Side-chain replacements in a minibinder against a DUF3592 protein

The target is a DUF3592 domain-containing protein from Gammaproteobacteria. Its site consists of an exposed beta strand, the loop that follows it and the neighboring face of the sheet.

Target sequence: MDPTTLQLWSVIGTWVAGIGTVGAVITSLWFALHQNTIKLQVSAGHRILVSPGSKEPPDYCFIRVVNVGLRPARVTHVGWQVGRWRNKKHMLQTFGYPGFNDVPKALHEGEEASFMVPFVRSGGGEDWVVRFPKYIVGENSPKIIKTLKVSVHTSVGQSFKRKVERSLIEKLEESYRANNENQPTQKERG

Starting minibinder, 92 residues: DYYSAEEIIKLVDKYYDPGSNIDYRLAFDFEGDIDLINYLYVRDKNGNIIKKEEMKAYYNKEEDKDLSVEDFIKKTFEEAKERYEELKKKYQ

Backbone model:
Amino acid sequence: MDPTTLQLWSVIGTWVAGIGTVGAVITSLWFALHQNTIKLQVSAGHRILVSPGSKEPPDYCFIRVVNVGLRPARVTHVGWQVGRWRNKKHMLQTFGYPGFNDVPKALHEGEEASFMVPFVRSGGGEDWVVRFPKYIVGENSPKIIKTLKVSVHTSVGQSFKRKVERSLIEKLEESYRANNENQPTQKERG
Amino acid sequence: DYYSAEEIIKLVDKYYDPGSNIDYRLAFDFEGDIDLINYLYVRDKNGNIIKKEEMKAYYNKEEDKDLSVEDFIKKTFEEAKERYEELKKKYQ
């Protein structure tokens, strides 16, 4: 084997080692950065809850939060957002129903929590499914319901937002129409 | 929507034994997802719960298309019964 061929293979080996070292550093840095971030999967949708002896099982808004990251998360607030870019409206969802999750809630890696809001109140006051779409719409077009997102907030200031499931949007739109669009608008007589 | 609440209740009632130590909760979405949780209670001679365990099962019609909703429910309760017998041997 001549000396020139040996030198060429040595140079190639040095470059391969260099590329491998840079790749390892980039990979290690990338992994370290991902270890330091909280990652939550969030969804909100309509569900019917069946229990033993159910005759007419109740409807719920289910908000599911899964910690898919490597760091523990502490969920401090759950809320909603409607609207676009400059005209966004933010709202907090309250809980406190016996037997259901409430905030604050700690989620370790792989853990999940379901936060539930019954459509129909058992106590006094207006049903959530009637009251909530009215509040979302306010003085806007009912089409704003389609922009609804659930938001989940952590103790370190991160927030996670996701469009709610179509089935929930449809229920909220249906409720709004049934309770707010029964009276046609009359033109004023001039 | 593919299933009514009445249809789901009928299916669960075929496999749920109200006198057993296996209870359940089921949440479903007419468009695809069923969450079925079985609660297993191992009791001592006095009826006190000495071990409690949850078993969660998910059904998605698109991912589980070779499995009917009824077969899913049946299989889930059968697995819960098997697990209950294991717990009973371990803790009684």

All structures and outcomes described here were computed, and none was measured in an experiment.

In the starting design, the binder's first strand paired with the target's, with backbone hydrogen bonds from binder L26 to target V50 and from binder F28 to target I48. Binder A5 and I9 in the first helix, Y16 in a loop and Y24 in the first strand gathered around the target's stretch from V50 to P57. Every replacement below was made in the binder.

Round 1. I9Y, in the first helix, ranked far worse than the starting design. The isoleucine had rested against target V50, S54 and P57, and with tyrosine the binder could not be placed with confidence. The ring may have been too large for that space.

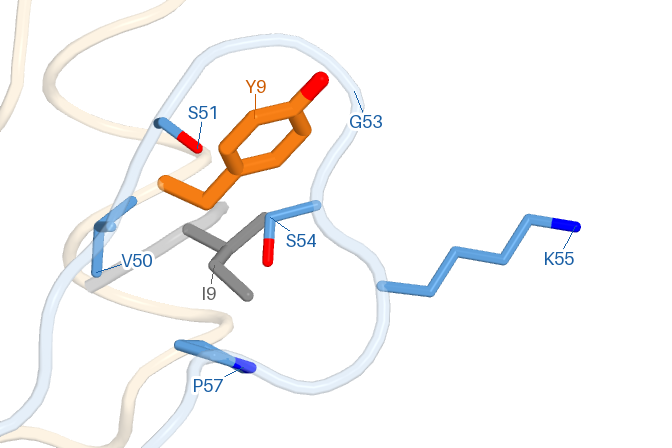
I9Y near target V50, S54 and P57, with the old side chain gray, the new one orange and target residues blue. In every panel, a dashed line is a polar contact in that particular model; the text follows the consensus of the predictions, so the two can differ.

Round 2. With F28V, predicted affinity fell sharply. The phenylalanine had covered target I48 and V50 from the pairing strand, and the variant gave no reliable complex. Valine can make the same backbone bonds, so the likelier loss was the ring's broad hydrophobic surface.

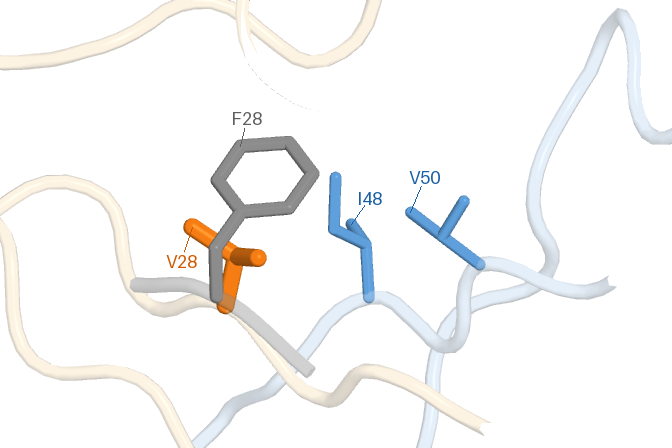
F28V beside target I48 and V50.

Round 3. F30Y ranked better and became the running best. In the loop after the first strand, the old and new rings both lay against target I48. A hydroxyl may suit a partly exposed position, but the contacts did not explain the gain.

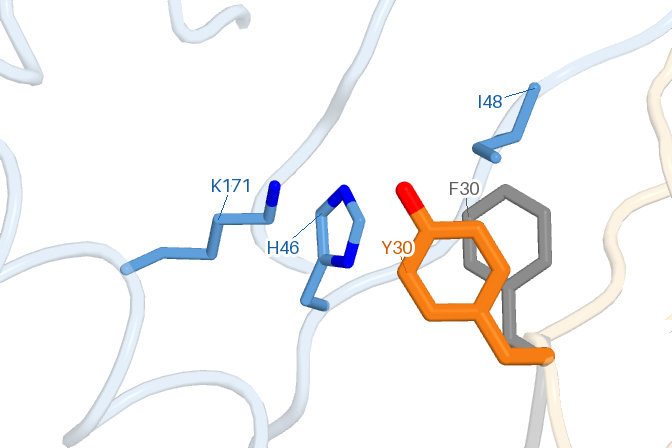
F30Y with target H46, I48 and K171.

Round 4. Y24K+F28I was strongly disfavored by the calculation. Binder Y24 had touched target V50, S51 and P52 and hydrogen-bonded to the S51 backbone, while F28 had covered target I48 and V50. With both rings gone from the strand, no dependable binding mode emerged, and the cost could not be divided between them.

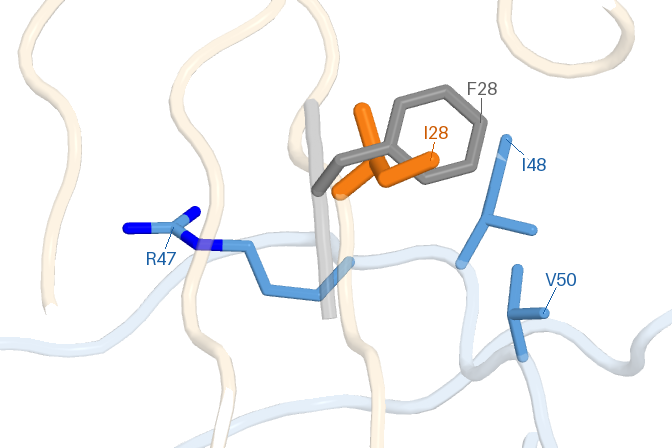
F28I with target R47, I48 and V50, the variant laid onto the earlier design's pose.

Round 5. L26F brought a large fall in predicted affinity. The leucine had sat against target V50 in the middle of the strand pairing, whereas the variant's position was uncertain. A bulkier side chain may have kept the backbones from meeting.

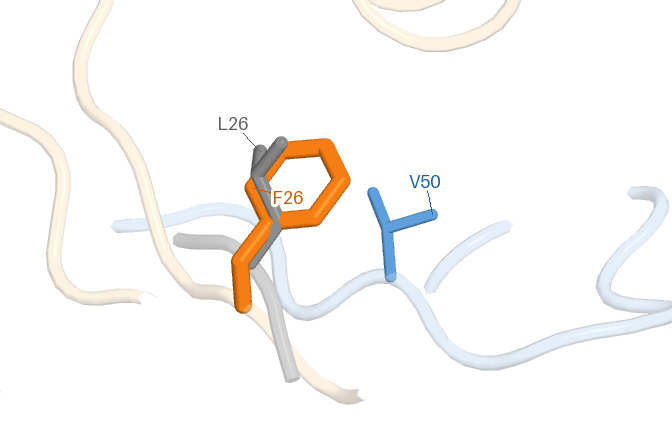
L26F next to target V50.

Round 6. I9M ranked worse than the running best. Methionine kept the isoleucine's contacts with target V50, S54 and P57, while elsewhere binder D33 came close to the similarly charged target E165. Taken with I9Y, this suggested that the helix position suited a compact, branched side chain.

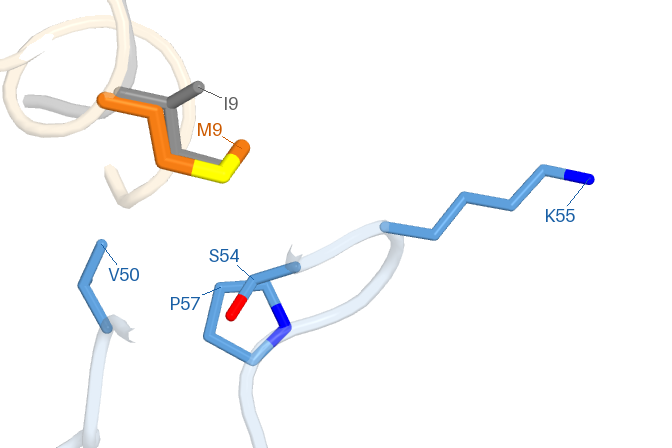
I9M among target V50, S54, K55 and P57.

Round 7. Predicted affinity dropped steeply with A27M+F28I. Binder A27 had touched target R47 and F62, on the opposite face of the strand from F28, and the variant had no trustworthy placement. Loss of the F28 ring was again a plausible cause, which left the methionine's own effect unknown.

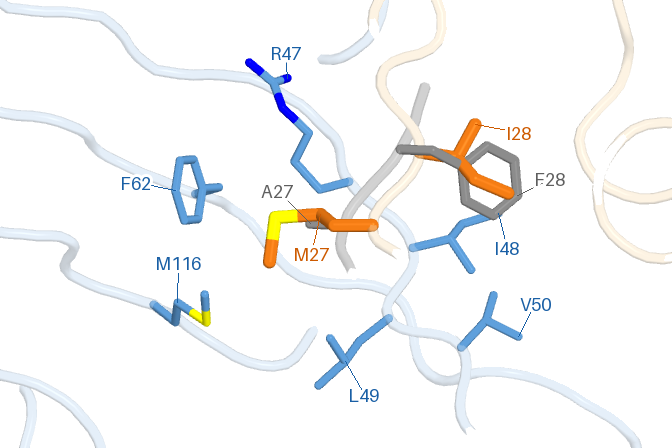
A27M+F28I with target R47, I48, L49, V50, F62 and M116.

Round 8. D33K+D35M, in the second strand, was favored by the calculation, and both replacements were carried forward. Binder D35 had formed a salt bridge with target R64, whereas methionine leaned on target F62. Binder D33 had lacked a steady partner, and lysine sat near the similarly charged target R47. The new hydrophobic contact offered the simpler explanation, though neither replacement was tested alone.

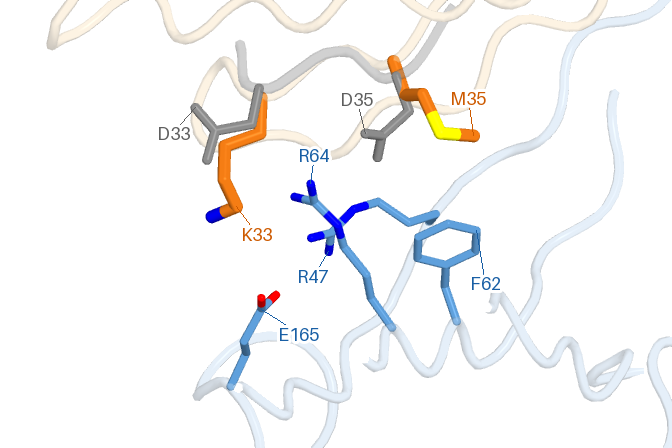
D33K+D35M with target R47, F62, R64 and E165.

Round 9. D23A lowered predicted affinity. The aspartate, early in the first strand, had only grazed target P52, and alanine made no lasting contact. Binder R25 meanwhile lost its hydrogen bond and contact with target S51 and met target F100 instead, so the effect may have been indirect.

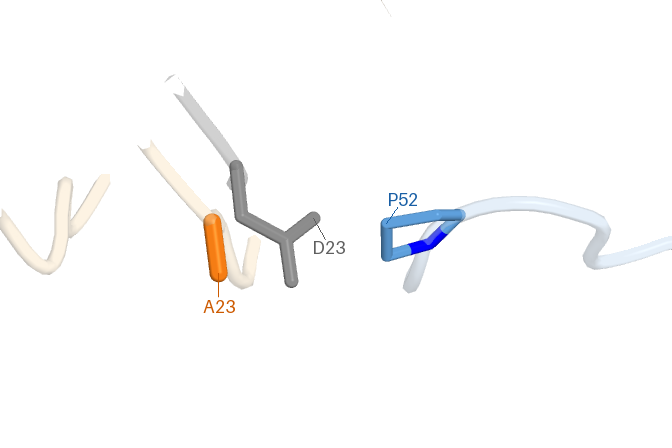
D23A near target P52.

Round 10. K56N+Y58D, in the third strand, ranked worse. At binder position 56, a salt bridge to target E112 became a hydrogen bond. Binder Y58 had lain against target R64 and hydrogen-bonded to target E112, while aspartate formed a salt bridge with R64. Binder D29 also lost its salt bridge to target R47, and new contacts from binder R25, A27 and M35 apparently did not compensate.

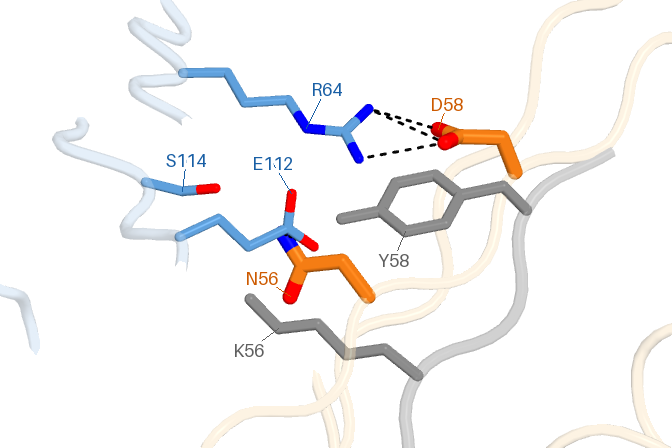
K56N+Y58D with target R64, E112 and S114.

Round 11. F28V, now made on the improved running best, again ranked far worse. The ring that had covered target I48 and V50 was gone and no convincing complex was modelled, so the replacements gained since round 2 had not made it dispensable.

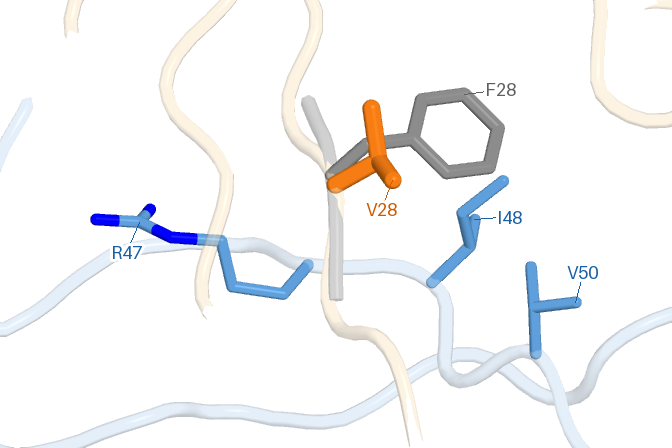
F28V with target R47, I48 and V50.

Round 12. L26I left predicted affinity about the same, and leucine was retained. Isoleucine preserved the backbone hydrogen bond to target V50 but not the packing against it, and binder Y24 lost its bond to the target S51 backbone. Set beside L26F, this suggested that modest size mattered more here than exact shape.

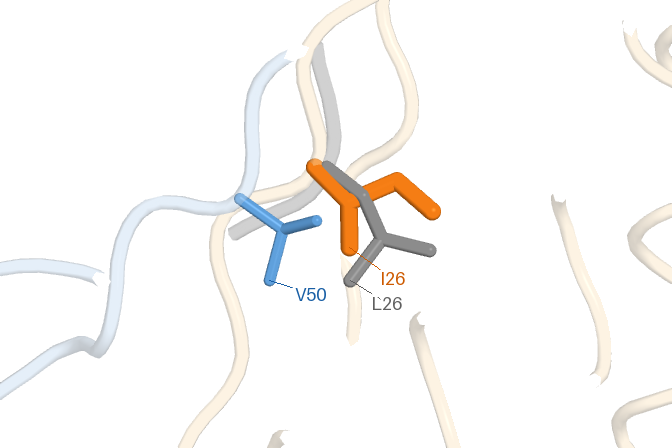
L26I next to target V50.

Round 13. The calculation strongly disfavored F28V+Y58A. Valine kept the backbone bond and contact with target I48 but no longer reached target V50, and alanine gave up the tyrosine's contacts with target R64 and E112. Hydrogen bonds from binder Y24 and R25 to target S51 also disappeared, as did the salt bridge from binder K56 to target E112. F28V alone had already been very costly, so the share of Y58A was unclear.

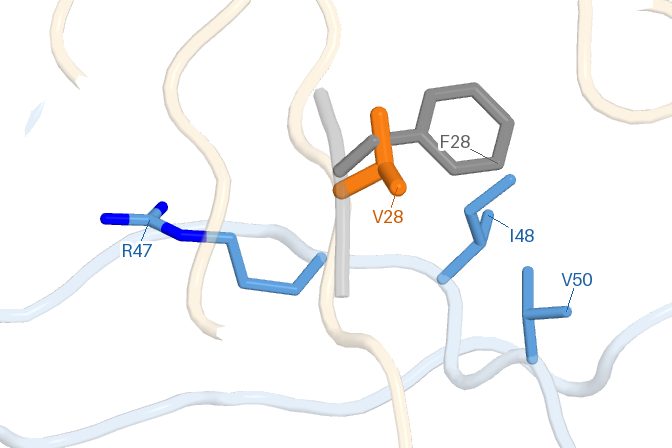
F28V beside target R47, I48 and V50.

Round 14. D1Y+Y24L+F28I ranked far below the running best. Binder D1, at the chain's tip, had made no steady contact, while the two rings had lain along the target from I48 to P52. The variant could not be reliably positioned, which suggested that hydrophobic character alone did not substitute for this aromatic pair.

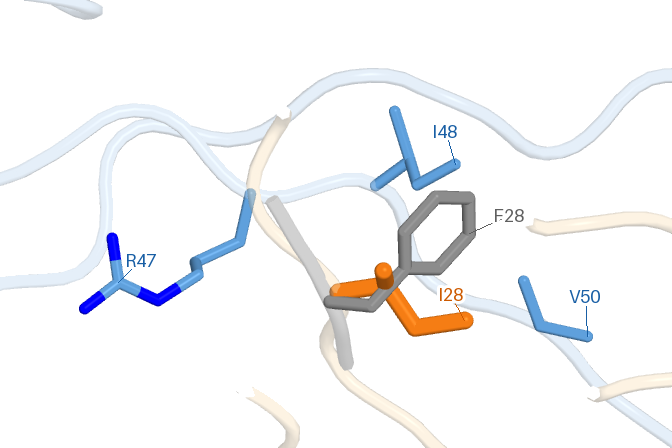
F28I with target R47, I48 and V50.

Round 15. With A5G+Y24D, predicted affinity fell a long way. Binder A5 had touched target P57, and Y24 had spanned target V50, S51 and P52. Glycine can loosen a helix and aspartate is a poor match for a largely nonpolar patch, but the modelled complex was too uncertain to show either effect.

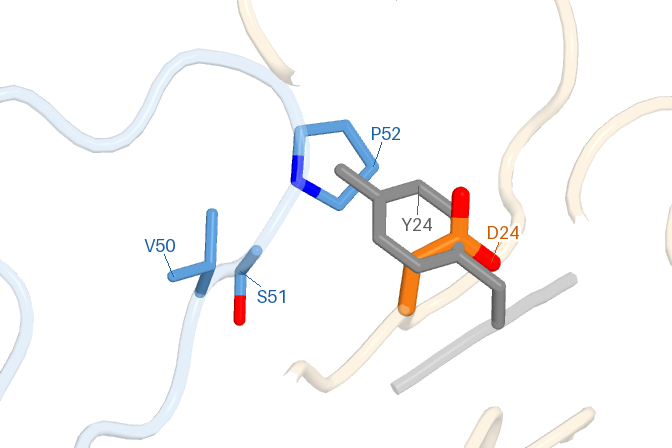
Y24D with target V50, S51 and P52.

Round 16. Y58D alone ranked about level with the running best and was not kept. The tyrosine's contact with target R64 and hydrogen bond to target E112 gave way to a salt bridge with R64 and a like charge near E112, perhaps an even trade. The loss in round 10 therefore probably came from K56N, alone or in combination.

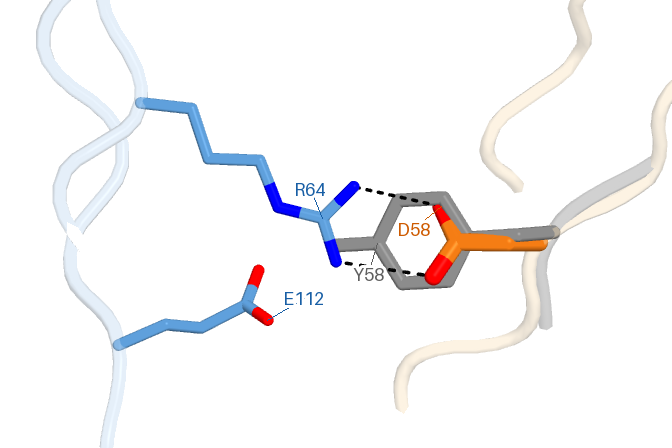
Y58D with target R64 and E112.

Round 17. A27G+K33D was heavily disfavored. Binder A27 had touched target R47 and K33 had sat near it, but the variant found no well-defined position. Glycine may have destabilized the pairing strand, and aspartate may have been repelled by target E165. Earlier designs had docked with D33, which cast more suspicion on the glycine.

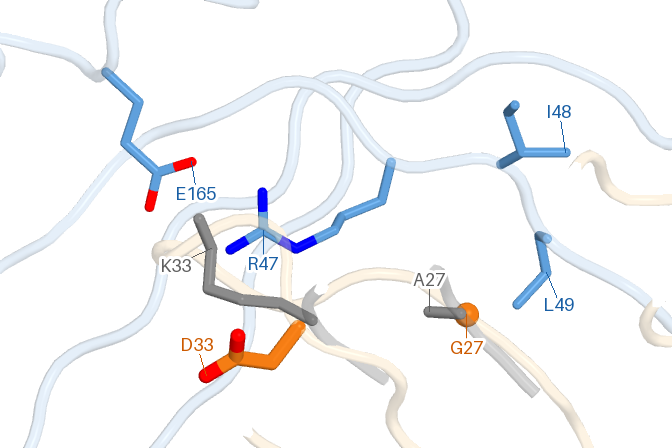
A27G+K33D with target R47, I48, L49 and E165, the variant laid onto the earlier design's pose.

Round 18. Predicted affinity rose with R25E+A27L+D29N, which became the running best. Where binder A27 had touched only target R47, leucine also reached target L49, F62, F100 and M116. Binder position 25 exchanged its hydrogen bond to target S51 for contact with target L49. Binder N29 lay against target R47 without the former salt bridge or the like charge near target E165, although binder E31 now approached that glutamate. Filling the hydrophobic patch was a plausible source of the gain, but the three replacements were not separated.

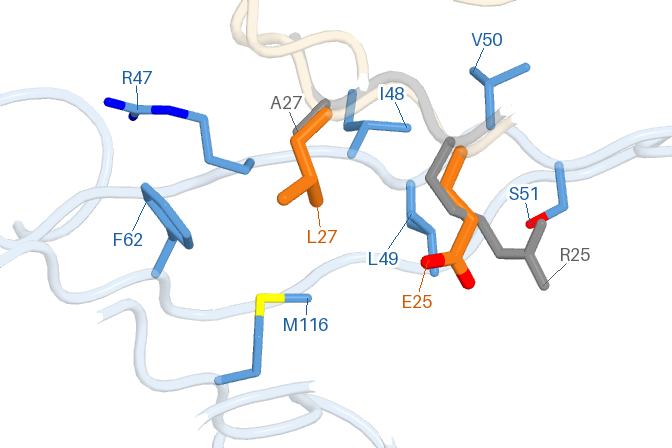
R25E+A27L with target R47, L49, S51, F62 and M116.

The best design overall was that of round 18, carrying R25E+A27L+D29N+F30Y+D33K+D35M. It ranked far better than the start, and its interface was predicted with confidence.

Final sequence: DYYSAEEIIKLVDKYYDPGSNIDYELLFNYEGKIMLINYLYVRDKNGNIIKKEEMKAYYNKEEDKDLSVEDFIKKTFEEAKERYEELKKKYQ

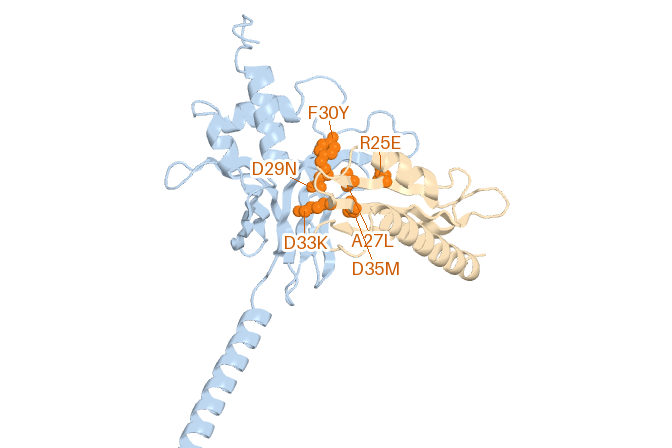
The whole final complex, with the target pale blue, the binder pale orange and side chains that differ from the start as orange spheres.

Overall, the predictions favored a binder strand paired with target I48 and V50 through binder positions 28 and 26. The clearest preference was for phenylalanine at 28, since every variant with valine or isoleucine there ranked far worse. Position 26 accepted leucine or isoleucine, and position 9 did best with isoleucine. Binder Y24 against the target loop also appeared worth keeping, although it was only replaced alongside other residues.

On the strand's other face, the favored designs placed binder L27 and M35 on the hydrophobic patch around target F62 and F100, each introduced as part of a group. At the margins they had binder Y30 against target H46 and I48, a neutral N29 by target R47, and K33, which formed a salt bridge with target E165 in the final model. Binder position 58 tolerated tyrosine or aspartate. The predictions argued against large rings at binder positions 9 and 26 and against alanine at 23, and, less certainly, against glycine at 5 or 27 and the loss of K56.